Designing an antibody Fv against deoxyribose-phosphate aldolase

Our target is deoxyribose-phosphate aldolase from the Microgenomates group.

Target sequence: MNSINPKVLDFANHSADATEKDIQKLCEAVLQYGFNSAFVNPIHVKLAKSYVQDKAKVGTVISFPLGQDIRDVKIHSIREAIQDGADELDVVPR

Starting Fv, numbered sequentially along each chain: VH: EVQLLESGGRLVQPGGSLTLSCAASGFTLDDYRISWLRQAPGKGLEWVSGIIAIPDITYYAASVKGRFTISRDNSKNTLYLQMNSLTADDTAVYYCAKDEKPSFGAYGLAYWGQGTLVTVSS VL: DIQMTQSPSTLSASVGDRVNITCRASQSILGWLAWYQQKPGKAPKFLMYKASILYTGVPSRFSGSGSGTEFTLTISSLQPDDFATYYCQHNTLKTRTFGQGTKVEIK

Predicted structure:
């Protein structure tokens, strides 16, 4: 039995009450343990990217959790996440 | 069940134009990344173009940029590839393919069509 | 742009052999690599993602390893169904890049 390689793991905090300090701790853990990516809420993508830079990926969620954002809101969310440096997008389908 | 069906491949003259279609069923194009890929006879796989669902953000391989346009018609659940200024180097089987999940970046192309052959020859 | 280079280009093997296929990226791609199997006249089949996670229904004789710039696909005991061409692929949000392929053929 081989141990799980942390490079294939994602580490996430996209809770409704995540703070910037919570994101800092998440990103420090990602870098310390060598996780593949940090998943954060869209408002924290830029902050997470500033911590991990090229040593890990940053993912975010779109229309989380219900998948029921109106079209123009979903479009803008995707564009802003990409502009803020997201490397992965988890879109909740309607 | 997810299905993808390419059509429109045929023989065209160099400099000509052609539109390929990919009819999708079992999922809605709105939330998924969909790609066109090609494979020249006896050669390897090449990614050609991709479209992120809404808002129709499009990406192209350097070899086709400016000549090819990916688009979709969500009312018909259909993906298109408009190909202009075709050359012999564009001769290939063209596939449309869908990511496994609406999670773009980390996953692979789990669903493929059967392909449609485009031949560019004088 | 990131280039993906596979080795060997062609590999001759017998049923029961252990087979290793190498894929190298021109710069670090962390663990964002997928593998595909393709038989002549057929669309590719998705084998694994994130370098080592098997897609549903893929036999356990397939395994993957590596991160950064060097990755390996291993078939622990080659079966008749495994004679095919294998492609690695770097996937990003925007683009995809395939290796040139490794053909595994019967010895």
């Amino acid at each position: 039995m081989n141990s799980i390689n942390p490079k294939v793991l994602d580490f996430a905090n996209h809770s409704a009450d995540a703070t910037e300090k919570d994101i800092q701790k998440l990103c420090e853990a990602v870098l310390q343990y060598g996780f593949n990516s940090a998943f954060v809420n869209p408002i924290h993508v830029k902050l997470a990217k500033s911590y991990v830079q090229d040593k890990a990926k940053v993912g975010t969620v779109i229309s989380f959790p219900l998948g029921q954002d109106i079209r123009d809101v979903k479009i803008h969310s995707i564009r802003e996440a990409i502009q803020d440096g997201a490397d992965e997008l988890d879109v909740v389908p309607r | 069940e997810v299905q993808l069906l390419e059509s429109g491949g045929r023989l065209v003259q160099p400099g000509g134009s052609l539109t390929l279609s990919c009819a999708a069923s079992g999922f809605t194009l709105d939330d998924y990344r969909i790609s066109w890929l090609r494979q020249a006879p006896g050669k390897g796989l090449e990614w050609v173009s991709g479209i992120i669902a809404i808002p129709d953000i499009t990406y192209y391989a350097a070899s086709v940029k400016g000549r090819f346009t990916i688009s979709r018609d969500n009312s018909k659940n259909t993906l298109y590839l408009q190909m202009n200024s075709l050359t012999a180097d564009d001769t290939a089987v063209y596939y449309c393919a869908k990511d496994e999940k609406p999670s773009f970046g980390a996953y692979g192309l789990a669903y493929w069509g059967q392909g449609t052959l485009v031949t560019v020859s004088s | 742009d990131i280039q993906m280079t596979q080795s060997p280009s062609t590999l001759s093997a017998s049923v029961g052999d252990r087979v290793n296929i190498t894929c190298r990226a021109s710069q670090s791609i962390l663990g964002w690599l997928a593998w595909y199997q393709q038989k002549p006249g057929k669309a590719p089949k998705f084998l694994m993602y994130k370098a080592s996670i098997l897609y549903t229904g893929v036999p356990s004789r397939f395994s993957g390893s590596g991160s950064g710039t060097e990755f390996t696909l291993t078939i622990s005991s080659l079966q008749p169904d495994d004679f095919a061409t294998y492609y690695c692929q770097h996937n990003t949000l925007k683009t995809r890049t395939f290796g040139q392929g490794t053909k595994v053929e019967i010895k």

All structures and binding changes here are computed, and none is measured.

1. We begin with VH Ala106→Ser in CDR-H3, where alanine grazes target Glu88. The Fv's predicted hold on the target is essentially unchanged. Serine hydrogen-bonds to Glu88, but VL Trp32 stops packing against that glutamate, perhaps cancelling the gain. The starting Fv remains our template, the best design so far.

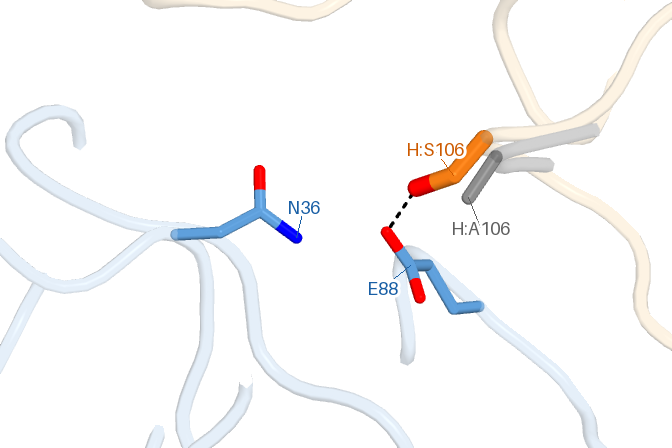
VH Ala106→Ser near target Asn36 and Glu88, with the old side chain gray, the new one orange and target residues blue. Throughout, dashed lines are the polar contacts of just the one model drawn; the text follows the consensus of the predictions, so the two can differ.

2. Next comes VH Asp31→Lys/VL Gly31→Thr. The CDR-H1 aspartate forms a salt bridge with target Lys74 and touches Pro93, while the CDR-L1 glycine brushes target Asn36. This design is predicted to bind far more weakly than the template, and we drop it. No reliable pose emerges. Placing lysine opposite lysine could be repulsive, but the threonine may also contribute.

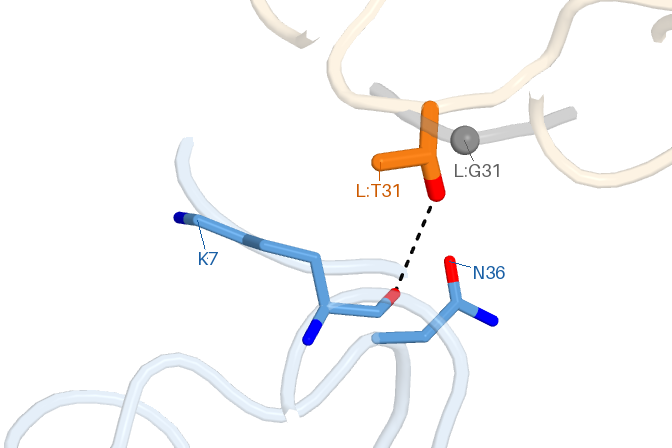
VL Gly31→Thr with target Lys7 and Asn36.

3. In VH Asp31→Gly/VL Leu30→Asp, we replace that aspartate again, along with a CDR-L1 leucine lying against target Lys55, Ala56 and Lys57. The pair produces much looser predicted binding, so the template stands. Again the Fv finds no convincing placement. Losing VH Asp31 is common to both designs, which makes its salt bridge a suspect, though neither isolates it.

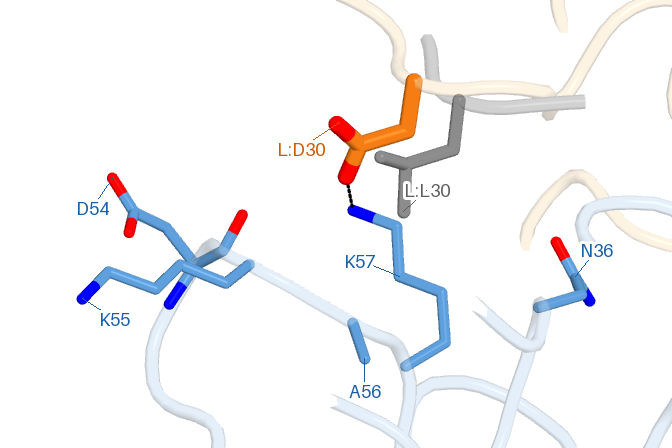
VL Leu30→Asp with target Asp54, Lys55, Ala56 and Lys57.

4. Now take VL Trp32→Tyr, in CDR-L1, where tryptophan rests against target Asn36, Lys57 and Glu88. The predicted consequence is strengthened binding, and this becomes the template. Tyrosine keeps that packing and adds a hydrogen bond to Glu88, so a smaller ring with a hydroxyl seems to suit this polar patch. The backbones of VH Pro55 and VL Gly31 also gain hydrogen bonds, to target Arg79 and Asn36 respectively.

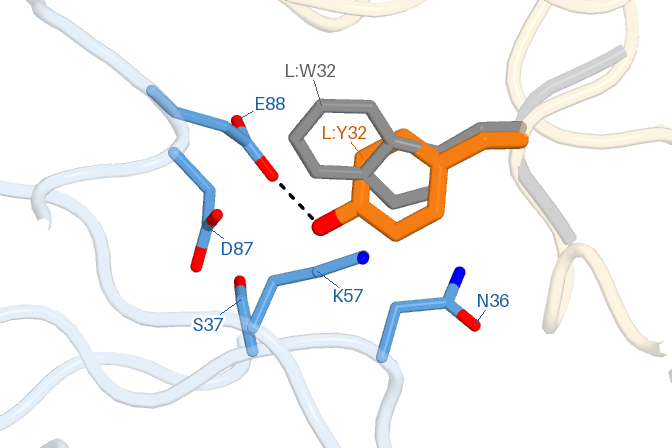
VL Trp32→Tyr with target Asn36, Lys57 and Glu88.

5. We turn to VH Pro55→Ala/VL Tyr32→Asp. The CDR-H2 proline sits against target Ile75, Ile78 and Arg79, and the tyrosine has the contacts we just saw. The prediction places this design above the template, and both replacements carry forward. Alanine gives up the packing but retains the backbone bond to Arg79, while aspartate trades the ring's contacts for a salt bridge with target Lys57. VH Ser103 gains a hydrogen bond to the target Val91 backbone as VH Pro102 loses one. Charge pairing and a freer loop are both plausible causes, and we cannot separate them.

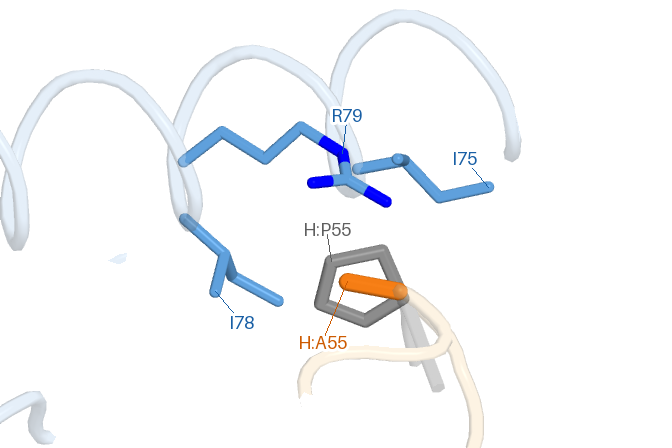
VH Pro55→Ala with target Ile75, Ile78 and Arg79.

6. VL Ile53→Leu changes a CDR-L2 residue that leans on target Val8. The modelled grip stays about the same, and we keep isoleucine. Leucine makes no lasting contact, suggesting that this small hydrophobic patch contributes little.

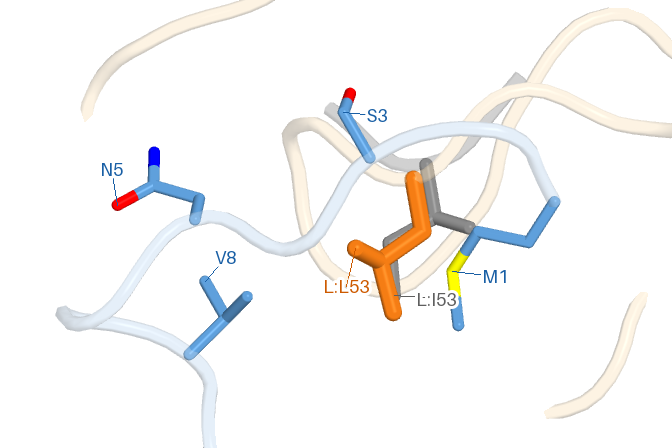
VL Ile53→Leu with target Asn5 and Val8.

7. Consider VH Ala55→Tyr/VH Tyr107→Asn. The alanine's backbone bonds to target Arg79, and the CDR-H3 tyrosine both packs against and hydrogen-bonds to target Glu88. We expect this design to bind much less strongly, so it is set aside. The new tyrosine spreads over target Lys74, Ile75, Ile78 and Val91, but VH Ile54 loses its packing, and target Arg71 switches salt-bridge partners from VH Asp30 to VH Asp56. The short asparagine makes no stable contact. Either the rearranged CDR-H2 or the lost grip on Glu88 could be responsible.

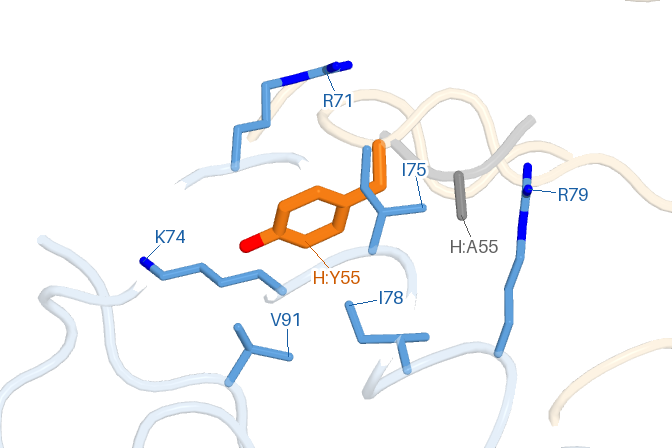
VH Ala55→Tyr with target Lys74, Ile75, Ile78, Arg79 and Val91.

8. VH Ile54→Val shortens a CDR-H2 side chain that meets target Lys74 and Ile75 on a helix. It gives roughly equivalent predicted binding, leaving the template in place. Valine retains only the Ile75 contact, so the extra reach to Lys74 appears dispensable.

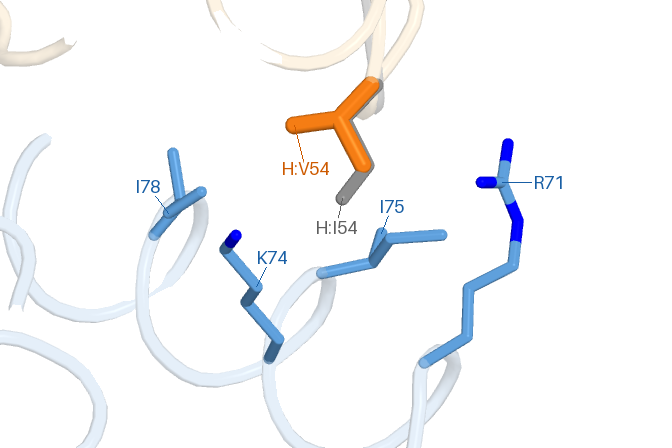
VH Ile54→Val with target Lys74 and Ile75.

9. With VL Gly31→Ala/VL Ser52→Arg, we alter residues in CDR-L1 and CDR-L2 that just skim target Asn36 and Val8, respectively. The computed result is preserved binding, and neither is adopted. Alanine still skims Asn36, and arginine only grazes target Asn5. Both probably sit too near the edge to matter much.

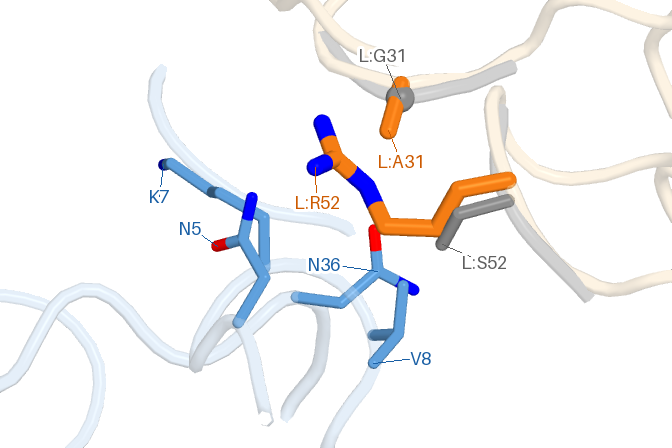
VL Gly31→Ala/VL Ser52→Arg with target Asn5, Val8 and Asn36.

10. Next is VH Ala55→Ile/VH Phe104→Val. The alanine holds its backbone bond to target Arg79. The CDR-H3 phenylalanine lies against Leu89 and Val91 on a target strand, and shares a backbone hydrogen bond with Leu89. The prediction puts this design far below the template, which we retain. Isoleucine adds packing on target Ile75, Ile78 and Arg79. Valine keeps the backbone bond but loses the ring's packing, and the bond from VH Ser103 to target Val91 disappears. Valine may be too small for this hydrophobic surface, although isoleucine could share the blame.

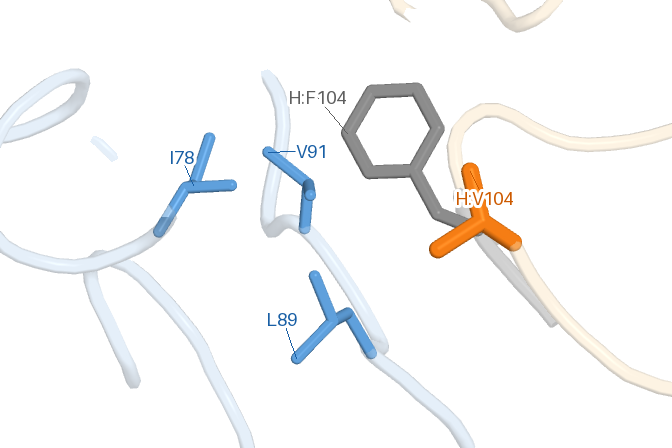
VH Phe104→Val with target Ile78, Leu89 and Val91.

11. VH Asp56→Met/VL Leu30→Tyr replaces a CDR-H2 aspartate that hardly reaches target Arg79, and the leucine covering target Lys55 through Lys57. The predicted hold barely changes, and so the template stays. Methionine finds no regular partner. Tyrosine covers the same stretch and also touches target Asp54, hydrogen-bonding to its backbone. There seems to be room for a ring here, with no evident reward.

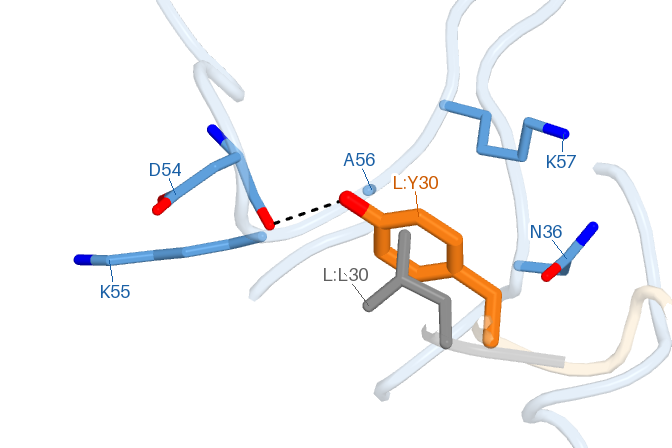
VL Leu30→Tyr with target Asp54, Lys55, Ala56 and Lys57.

12. VL Ser52→Thr returns us to the serine at the fringe of target Val8. This design is expected to bind about as strongly as the template and is not carried forward. Threonine now packs against Val8, presumably through its extra methyl, but that contact again seems to count for little.

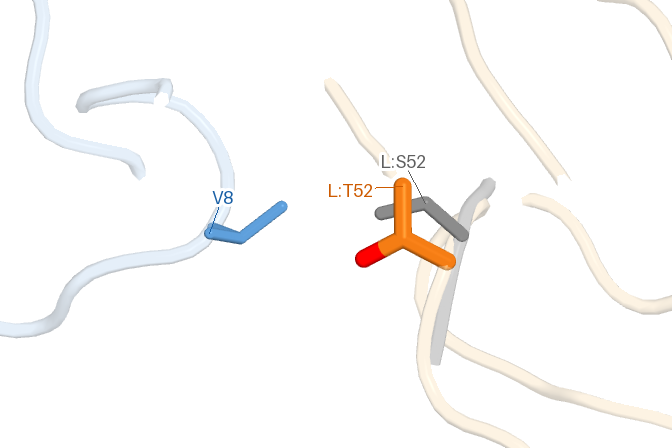
VL Ser52→Thr with target Val8.

13. In CDR-L3, VL Leu93→Asn replaces a side chain nestled against target Ile82, Asp87 and Leu89. It produces looser predicted binding, and we keep leucine. Asparagine hydrogen-bonds to the backbone of target Ala86 and Asp87, but leaves Ile82 and Leu89, and VH Ser103 loses its bond to target Val91. Polar bonds, which must compete with water, apparently cannot make up for the hydrophobic contact.

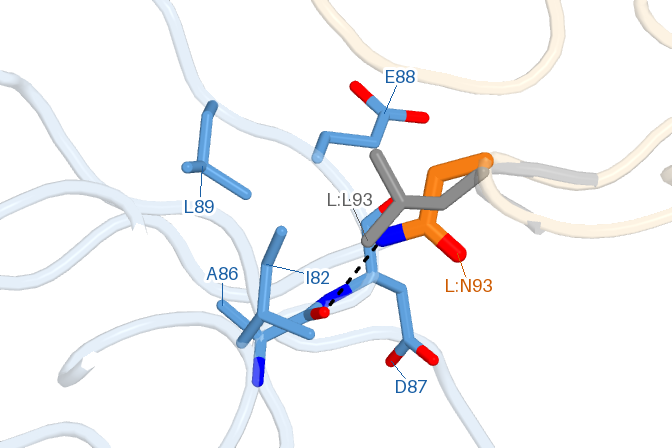
VL Leu93→Asn with target Ile82, Ala86, Asp87 and Leu89.

14. Now we try VH Phe104→Arg/VL Lys94→Ile. The phenylalanine lies on target Leu89 and Val91, while the CDR-L3 lysine scarcely touches target Ile82. The modelled consequence is greatly weakened binding, and the pair is discarded. Arginine contacts target Phe39 instead, losing both the strand packing and the backbone bond to Leu89, and isoleucine makes no consistent contact. A charge on that hydrophobic strand is the likelier cause, though it is not tested alone.

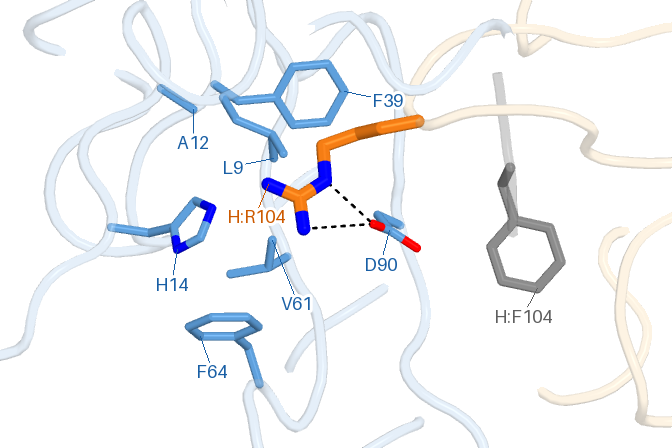
VH Phe104→Arg with target Phe39, Val61 and Asp90, showing the old binder laid onto the new pose.

15. VH Phe104→Trp changes only the ring that rests on target Leu89 and Val91. The prediction ranks it below the template, so phenylalanine stays. Tryptophan keeps the packing and backbone bond and also reaches target Ile78, while the backbone of target Val91 now bonds to VH Pro102 instead of VH Ser103. The added contacts do not explain the decline, though the larger ring may nudge the loop into a poorer fit.

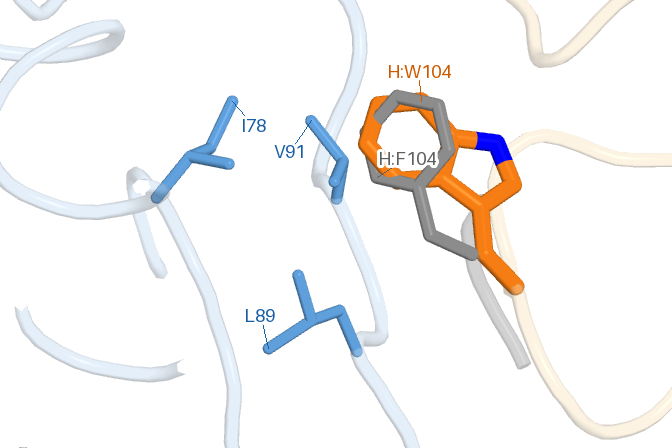
VH Phe104→Trp with target Ile78, Leu89 and Val91.

16. In VH Ile57→Leu/VL Lys50→His, the CDR-H2 isoleucine lies along target Arg79, and the CDR-L2 lysine forms a salt bridge with target Glu88. The predicted hold is much the same, and the template is unchanged. Leucine keeps the Arg79 contact, histidine merely brushes target Asn36 and Glu88, and VL Leu93 slips off target Leu89. The salt bridge appears expendable, perhaps because VH Tyr107 also engages Glu88.

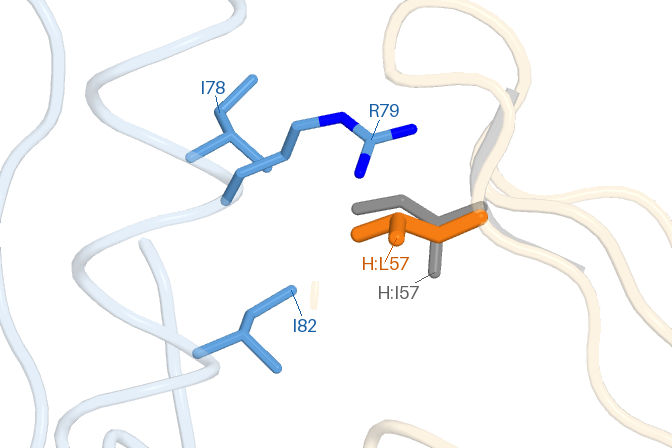
VH Ile57→Leu with target Ile78, Arg79 and Ile82.

The best overall is design 5, which carries VH Pro55→Ala/VL Trp32→Asp relative to the start. It is predicted to bind far better than the starting Fv, with a confidently modelled interface.

Final Fv: VH: EVQLLESGGRLVQPGGSLTLSCAASGFTLDDYRISWLRQAPGKGLEWVSGIIAIADITYYAASVKGRFTISRDNSKNTLYLQMNSLTADDTAVYYCAKDEKPSFGAYGLAYWGQGTLVTVSS VL: DIQMTQSPSTLSASVGDRVNITCRASQSILGDLAWYQQKPGKAPKFLMYKASILYTGVPSRFSGSGSGTEFTLTISSLQPDDFATYYCQHNTLKTRTFGQGTKVEIK

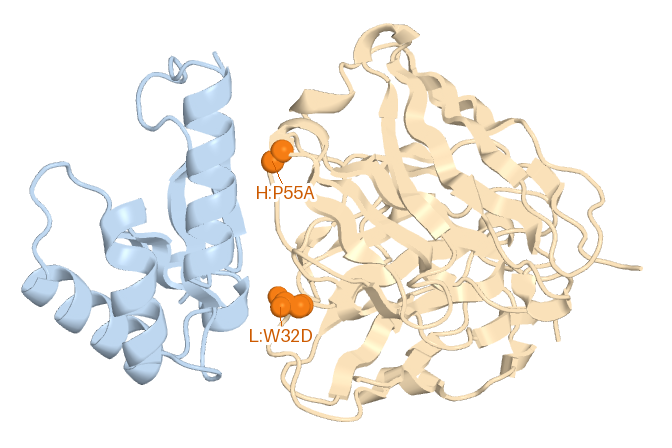
The final complex, with the target pale blue, the binder pale orange and side chains that differ from the start as orange spheres.

So what does this target want? The predictions favor hydrophobic side chains of the right size around its Leu89, Val91 and Ile82: phenylalanine at VH 104 and leucine at VL 93. They favor CDR-H3 hydrogen bonds to the target strand, from the VH Phe104 backbone to Leu89 and from VH Ser103 to Val91.

Around that core, the favored design pairs VL Asp32 with target Lys57, VH Asp30 with target Arg71, and VH Tyr107 with target Glu88. It keeps VH 55 small and VL 30 large enough to cover target Lys55 through Lys57. These preferences are less certain, since none is tested alone in that design.

The predictions argue most directly against tryptophan at VH 104 and asparagine at VL 93. Paired replacements also warn against valine or arginine at VH 104, bulk at VH 55, and losing VH Tyr107 or, at least in the starting pose, VH Asp31. Adding contacts at the rim, near target Val8 or Asp54, brings no clear predicted gain.